# Tracing side-chain changes in a minibinder against a Lactobacillus protein

The target is an integron-associated effector binding protein domain-containing protein from Lactobacillus, and the sequence shown may be one domain of it.

Target sequence: MEKEIAELTFIGKAYPDSLMDANASFAGSNQELENDQVFQDFLAEQGLTDQRASLIVFGPEDFMYWYGVVTDQDVDQPSGLLKFRLPSARVFEAEEQTNAAYFDLPLNFELPKFLDEAGDLGAKFQAGLADSPNPYILRQLDLGSKKLTKSLYL

Starting design, a 65-residue minibinder: SEEEREALYKEVMQQVIDALDEYAYYGMEEEDLMEKVEALASELPDEEQRELVRKFVRFVLRHLQ

Co-folded model of the target and the binder:
Amino acid sequence: MEKEIAELTFIGKAYPDSLMDANASFAGSNQELENDQVFQDFLAEQGLTDQRASLIVFGPEDFMYWYGVVTDQDVDQPSGLLKFRLPSARVFEAEEQTNAAYFDLPLNFELPKFLDEAGDLGAKFQAGLADSPNPYILRQLDLGSKKLTKSLYL
Amino acid sequence: SEEEREALYKEVMQQVIDALDEYAYYGMEEEDLMEKVEALASELPDEEQRELVRKFVRFVLRHLQ
Repeated sequence: MEKEIAELTFIGKAYPDSLMDANASFAGSNQELENDQVFQDFLAEQGLTDQRASLIVFGPEDFMYWYGVVTDQDVDQPSGLLKFRLPSARVFEAEEQTNAAYFDLPLNFELPKFLDEAGDLGAKFQAGLADSPNPYILRQLDLGSKKLTKSLYL
Repeated sequence: SEEEREALYKEVMQQVIDALDEYAYYGMEEEDLMEKVEALASELPDEEQRELVRKFVRFVLRHLQ
């Protein structure tokens, strides 16, 4: 489903694709953040303890993976975390029910699956990556409701 | 060994990630960040791995600006 979304703030850590494990996952990186006291304190201070997100940022030949949280409020990151401002944009959005283990799933399976779900928009996204102003896939989970929202930036 | 080289790469890259977090928080000059990144990359014997470090840092900086 295509929709317009507002600017968002992502707070977390960025990892290069070369740090994926043998299963093409960032399970270790995700666990590092979950064990990070700065991250946990930030979540509690902001009232975001039920929110988790990952962001895939594509370059021409590589990508980087972010794990953390996303919010519609323009908050500052604490020491030890990064801040990424996602632009307002049109997105292709898909929703499903899942839990936090979703973020540990292999990206070489999950990303093509989502792009296929997006049909022609997914094909256009892949074809345009070299020059895309918005080369992002955002995945946001509410741990309480188990609502996962996947956004392909257009 | 290959295993030792991969372990060193992961350790160095983790320190680079930590340096990026400090740069973003303290508002360091980009030149000072790159000086630290070069020092960390120099611990890697493989030039291909050193370039992966530099490429990642440039990738992050491009999107933070």

All structures and outcomes here are computed rather than measured, so real binding may differ.

The site centers on target strands bearing Ala14, Tyr15, Pro16, Val57, Met64, Trp66, Leu82, Phe84 and Tyr136, a largely nonpolar surface. Around them lie the target's Ser18 and Leu19, the charged Lys13, Glu32, Glu61 and Asp62, and a loop running from Gln77 to Leu81.

The starting binder meets this site with helices 1 and 3. Helix 1 stretches from target Ser18 to the loop, with binder Asp18 and Asp21 both forming salt bridges to target Lys13. Helix 3 lays Phe56, Phe59 and His63 across the strands, while its Lys55 pairs with target Glu61 and Asp62. Each trial modifies the best design so far and is compared with it.

## Trial 1: I17L

The model says I17L weakens the interface with the target. On helix 1, binder Ile17 rests against target Tyr15. Leucine keeps that contact and reaches target Leu19, but binder Gln14 loses its hydrogen bond to target Glu32, and binder Asp18 its salt bridge to target Lys13. Moving the side chain's branch point may shift the helix at a cost that the new contacts do not repay. Ile17 stays.

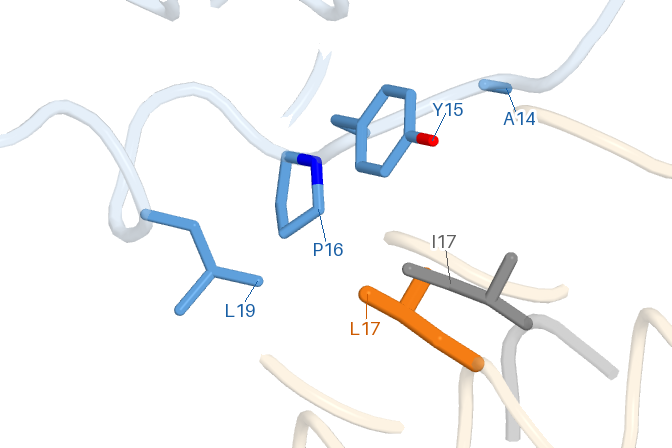
I17L near target Ala14, Tyr15, Pro16 and Leu19, with the old side chain gray, the new one orange and target residues blue. Each close-up shows one of several predicted models, with close polar atoms joined by dashes; a bond that most other predictions lack is treated as absent in the text.

## Trial 2: Y25H+H63F

Predicted affinity decreases following Y25H+H63F. On helix 1, His25 keeps tyrosine's contacts with target Pro78 and Ser79 and adds a hydrogen bond to the Ser79 backbone. On helix 3, Phe63 meets target Val57, Met64 and Phe84, as histidine does. Neither local picture explains the decline, though binder Asp18 again loses its bridge to target Lys13. Neither change can be blamed individually, and both are dropped.

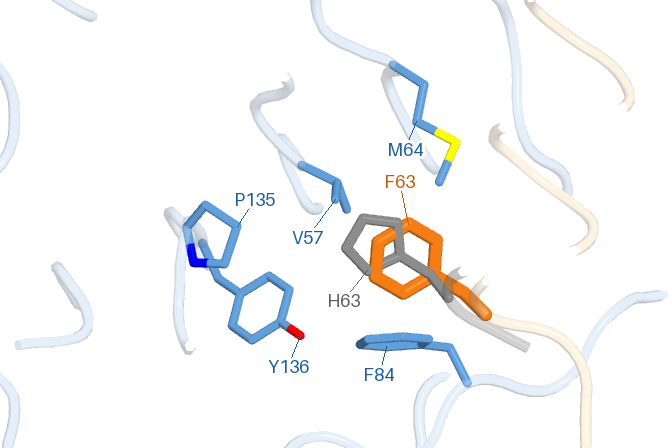
H63F beside target Val57, Met64, Phe84, Pro135 and Tyr136.

## Trial 3: E29D

The E29D change is predicted to be about neutral for binding. Position 29 lies in a binder loop, where neither glutamate nor aspartate makes lasting contact with the target. Shortening this side chain while keeping its charge probably leaves the interface undisturbed. The starting design remains the reference.

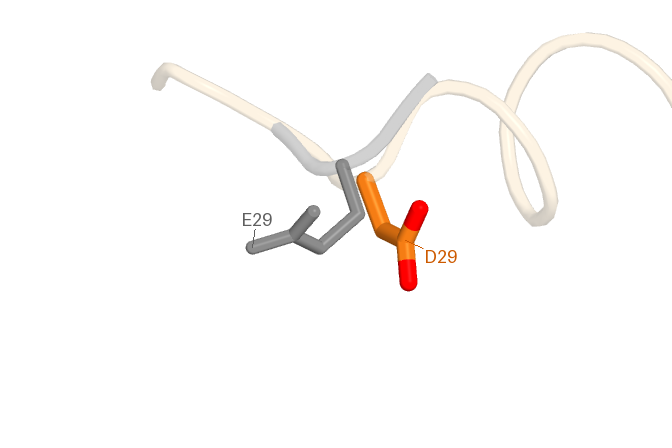
E29D, with no target residue close enough to be drawn.

## Trial 4: H63F

The model says H63F alone leaves the interface about as strong as before. Phenylalanine retains histidine's contacts with target Val57, Met64 and Phe84 and also reaches Tyr136. A nonpolar ring is a reasonable match for this patch, yet the added contact brings no clear advantage. The change is not adopted here.

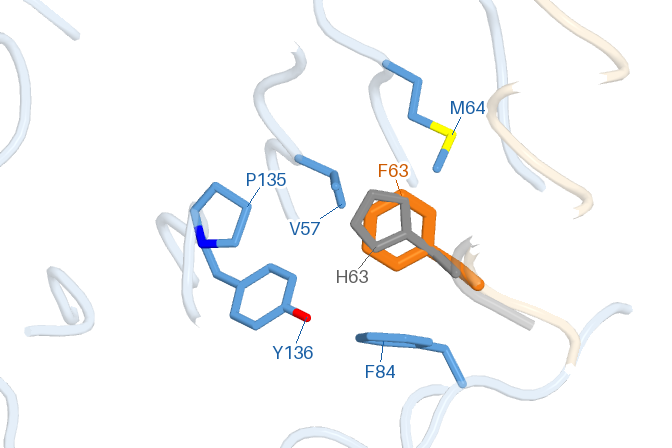
H63F among target Val57, Met64, Phe84, Pro135 and Tyr136.

## Trial 5: D18L+Y25F

Following D18L+Y25F, computed affinity falls below that of the best design so far. Leu18 cannot replace aspartate's salt bridge to target Lys13 and finds no other stable partner. Phe25, lacking tyrosine's hydroxyl, keeps target Ser79 but loses Pro78. The hydrogen bond from binder Gln14 to target Glu32 also disappears. The missing charge pair is a plausible cause, though this trial does not isolate it. Both changes are discarded.

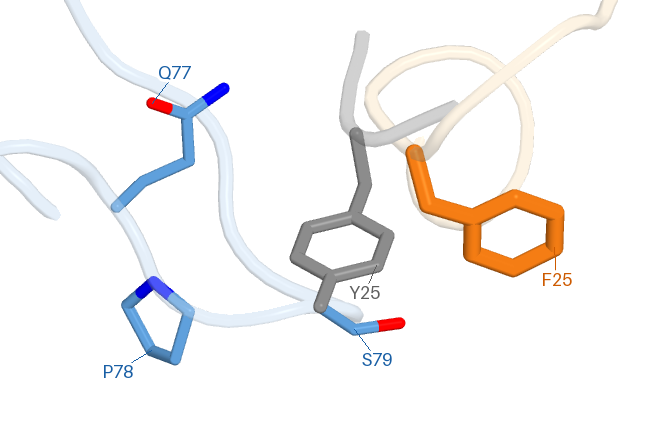
Y25F next to target Gln77, Pro78 and Ser79.

## Trial 6: L20F+L64E

The L20F+L64E change is expected to hurt binding severely. Beforehand, Leu20 on helix 1 only grazes target Leu82, and Leu64 on helix 3 brushes target Trp66 and Lys83. The variant cannot be placed reliably on the target, so its contacts are unknown. A larger ring might crowd the binder's helices, or a carboxylate might sit poorly beside target Trp66. Both leucines stay.

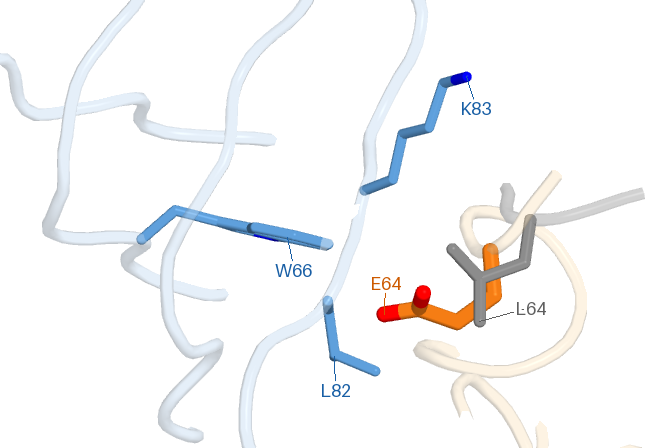
L64E, laid onto the earlier design's pose, near target Trp66, Leu82 and Lys83.

## Trial 7: D21G

The model says D21G greatly strengthens the interface. On helix 1, Asp21 pairs with target Lys13 and leans on Gly80. Glycine gives up that salt bridge and only skims target Gly80, Leu81 and Leu82. Meanwhile, binder Ile17 gains contact with target Lys13, and binder Gln14 loses its hydrogen bond to target Glu32.

Glycine usually destabilizes a helix, so something presumably compensates. One reading is that removing the side chain lets helix 1 settle against the target loop, while binder Asp18 still satisfies target Lys13. D21G is carried forward.

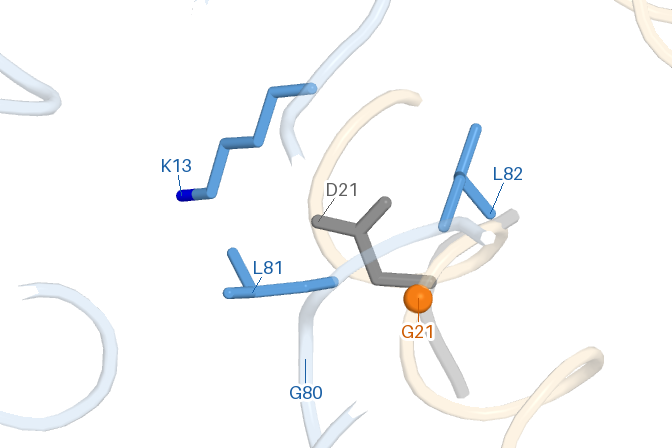
D21G beside target Lys13, Gly80, Leu81 and Leu82.

## Trial 8: E6D+Y25W

Predicted affinity is roughly maintained following E6D+Y25W, with the D21G design as reference. Position 6, early in helix 1, has no persistent target partner with either acid. Trp25 lies against target Pro78 and Ser79 just as tyrosine does, so the larger ring seems to find nothing more to grip. Neither change is kept.

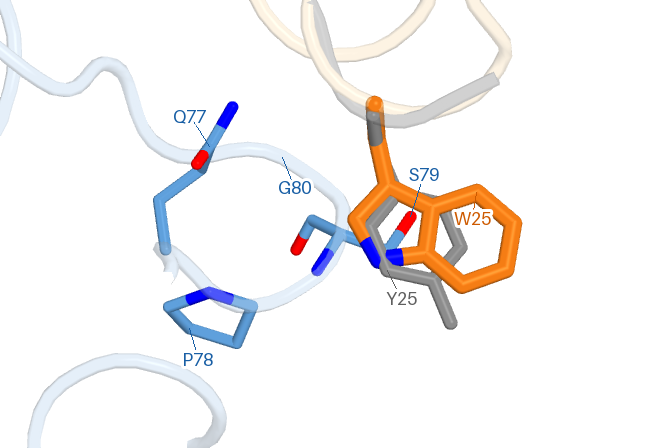
Y25W alongside target Gln77, Pro78, Ser79 and Gly80.

## Trial 9: D18T+V60M

The D18T+V60M change is predicted to hurt binding badly. Thr18 forfeits the salt bridge to target Lys13 and gains no steady contact. On helix 3, Val60 lightly touches target Ala14, Met64 and Leu82, whereas the longer methionine presses on Ala14, Met64 and Trp66. Binder Phe56 loses target Ala14, and binder Ile17 loses target Lys13. Methionine may be displacing a useful neighbor, compounding the lost charge pair. Both changes are dropped.

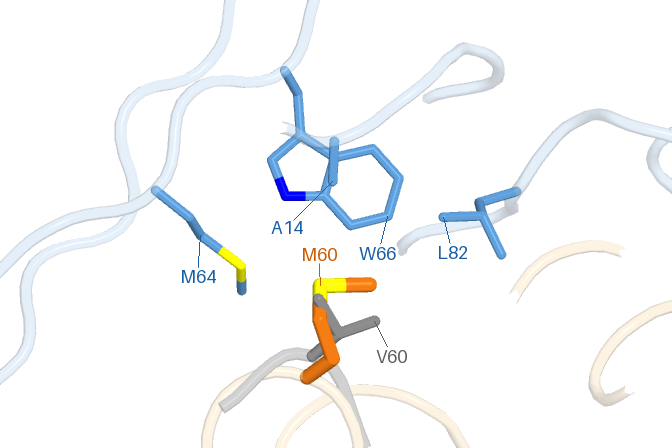
V60M among target Ala14, Met64, Trp66 and Leu82.

## Trial 10: R62E+H63F

The model says R62E+H63F strengthens the interface. On helix 3, neither Arg62 nor Glu62 holds a contact with the target. Binder Phe63 keeps histidine's partners, target Val57, Met64 and Phe84, and adds Trp66 and Tyr136. Binder Leu64 also settles against target Trp66, and binder Gln14 regains its hydrogen bond to target Glu32.

A fuller aromatic cluster is a tempting explanation, but H63F alone is about neutral in the starting design. The gain may therefore depend on Gly21, on the charge reversal at position 62, or on both. The pair joins D21G in the best design so far.

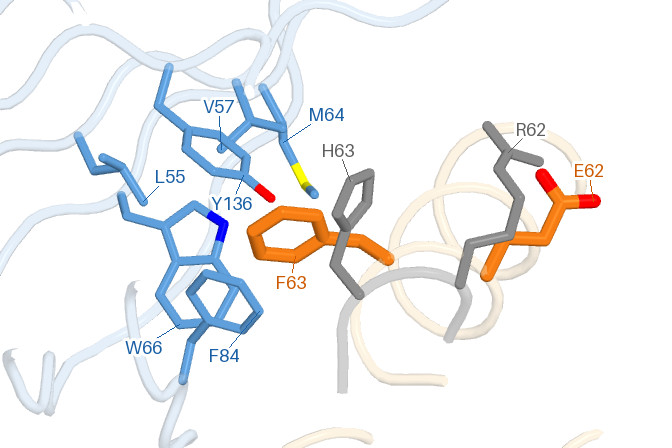
R62E+H63F with target Leu55, Val57, Met64, Trp66, Phe84 and Tyr136.

## Trial 11: F56N+L64Q

Computed affinity drops sharply following F56N+L64Q. Before the change, binder Phe56 covers target Ala14, Tyr15, Pro16 and Met64, while binder Leu64 meets target Trp66 and Phe84. Afterward, no trustworthy arrangement of the complex emerges. Amides need hydrogen-bond partners when buried, so they probably suit this greasy surface poorly, although their separate costs are unknown. Phe56 and Leu64 stay.

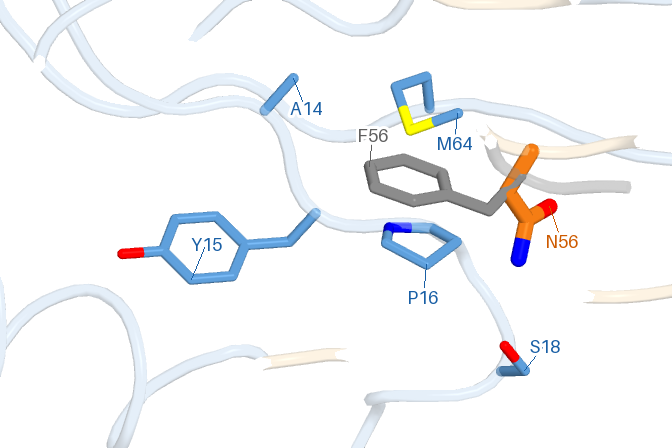
F56N near target Ala14, Tyr15, Pro16, Ser18 and Met64.

## Trial 12: M13L+Y26E

The M13L+Y26E change hurts modelled binding. On helix 1, Leu13 preserves methionine's contacts with target Pro16 and Leu19, while Glu26 loses tyrosine's faint touch on target Ser79. Binder Ala24 gains a backbone hydrogen bond to target Gln77, but binder Ile17 parts from target Lys13, and binder Phe63 and Leu64 both leave target Trp66. These scattered effects suggest that the whole binder shifts, with no way to say which change drives it. Neither is retained.

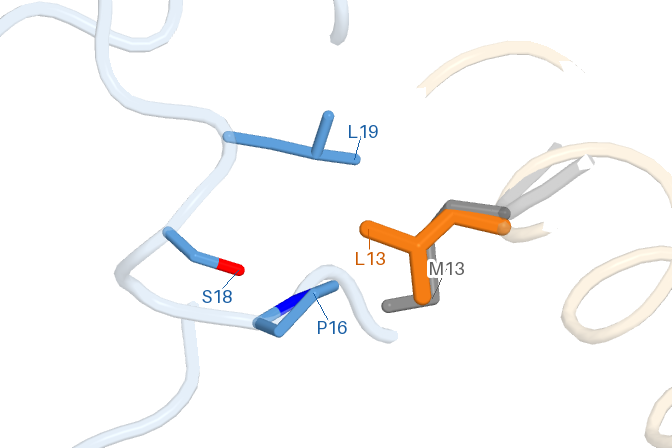
M13L beside target Pro16, Ser18 and Leu19.

## Trial 13: G21L

The model says G21L weakens the interface. In the best design so far, Gly21 shares a backbone-to-backbone hydrogen bond with target Gly80. Leucine instead puts its side chain against target Lys13, Gly80, Leu81 and Leu82, and binder Ile17 and Asp18 both lose their hold on Lys13. Since glycine outperforms both a charged and a nonpolar residue here, small size is probably what matters. Gly21 stays.

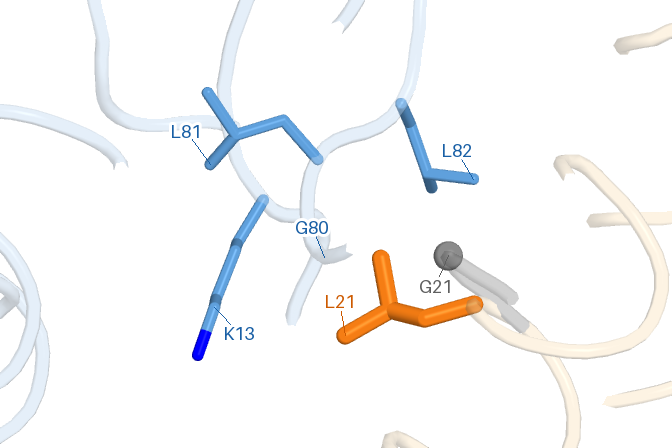
G21L next to target Lys13, Gly80, Leu81 and Leu82.

## Trial 14: Q14K

Expected affinity holds about level following Q14K. On helix 1, Gln14 touches and hydrogen-bonds to target Glu32. Lysine keeps the touch but loses the bond, and no salt bridge appears despite the opposite charges. A close approach between the negatively charged binder Asp18 and target Glu32 also disappears, which may offset the loss. Gln14 is retained.

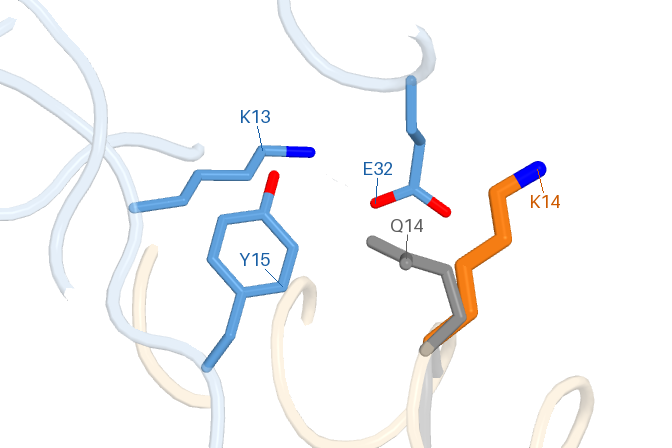
Q14K near target Lys13, Tyr15 and Glu32.

## Trial 15: Q14M

The Q14M change is computed to be roughly neutral for binding. Methionine gives up glutamine's hydrogen bond but still lies against target Glu32 and also reaches Tyr15. With polar, charged and nonpolar residues faring alike, that hydrogen bond appears dispensable. The change is not carried forward.

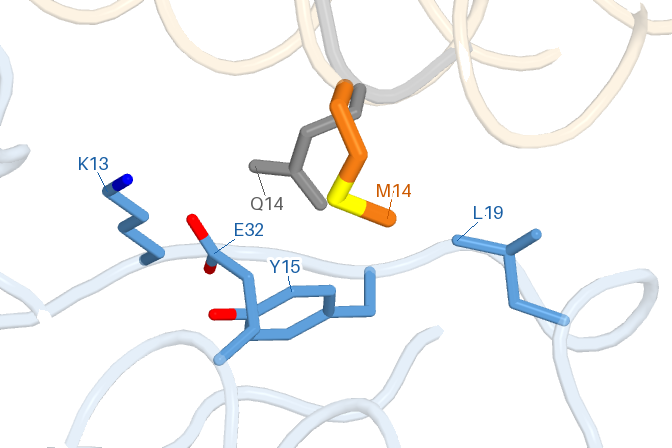
Q14M among target Lys13, Tyr15, Leu19 and Glu32.

## Trial 16: Y25H

The model says Y25H leaves the strength of the interface about the same. Histidine keeps tyrosine's contacts with target Pro78 and Ser79 and adds hydrogen bonds to the backbones of Gln77 and Ser79. Binder Tyr26 gains contact with target Ser79, while binder Lys10 loses target Leu19. The new bonds may do little more than replace bonds to water.

This variant contains both His25 and Phe63, the pair that fares worse in trial 2, so their effect seems to depend on the surrounding sequence. Tyr25 stays.

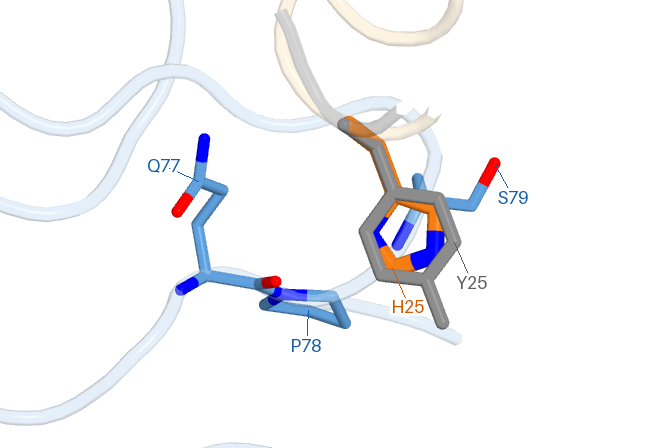
Y25H alongside target Gln77, Pro78 and Ser79.

## The resulting design

The best design overall is D21G+R62E+H63F. It is predicted to bind far better than the starting design, and its interface is modelled with confidence.

Final sequence: SEEEREALYKEVMQQVIDALGEYAYYGMEEEDLMEKVEALASELPDEEQRELVRKFVRFVLEFLQ

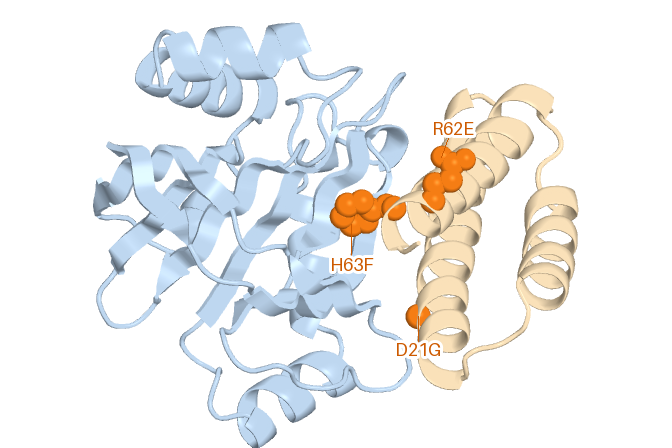
The whole final complex, with the target pale blue, the binder pale orange and the side chains that differ from the start as orange spheres.

## What this target wants from a binder

The predictions favor a nonpolar face on helix 3, with aromatic rings at binder positions 56, 59 and 63 around target Met64, and leucine at 64 against target Trp66 and Phe84. Binder Lys55 adds a salt bridge to target Glu61. The case for Lys55 and Phe59 rests on contacts alone, since neither is varied.

On helix 1, they favor glycine at 21 beside target Gly80, isoleucine over leucine at 17, and aspartate at 18 facing target Lys13. Every variant seen to lose that Asp18 salt bridge fares worse, although no trial changes Asp18 alone. Binder Tyr9, Lys10 and Met13 cover the area around target Pro16, Ser18 and Leu19. Position 14 accepts long side chains of varied chemistry, and position 25 can accept tyrosine, tryptophan or histidine in designs carrying Gly21.

The predictions argue against bulk at binder position 21. With less certainty, because the changes come in pairs, they also disfavor polar residues at 56 and 64, larger ones at 20 and 60, and Leu13 combined with Glu26. Overall, they favor a binder that keeps the target's strands covered with nonpolar side chains and leaves room for the loop around target Gly80.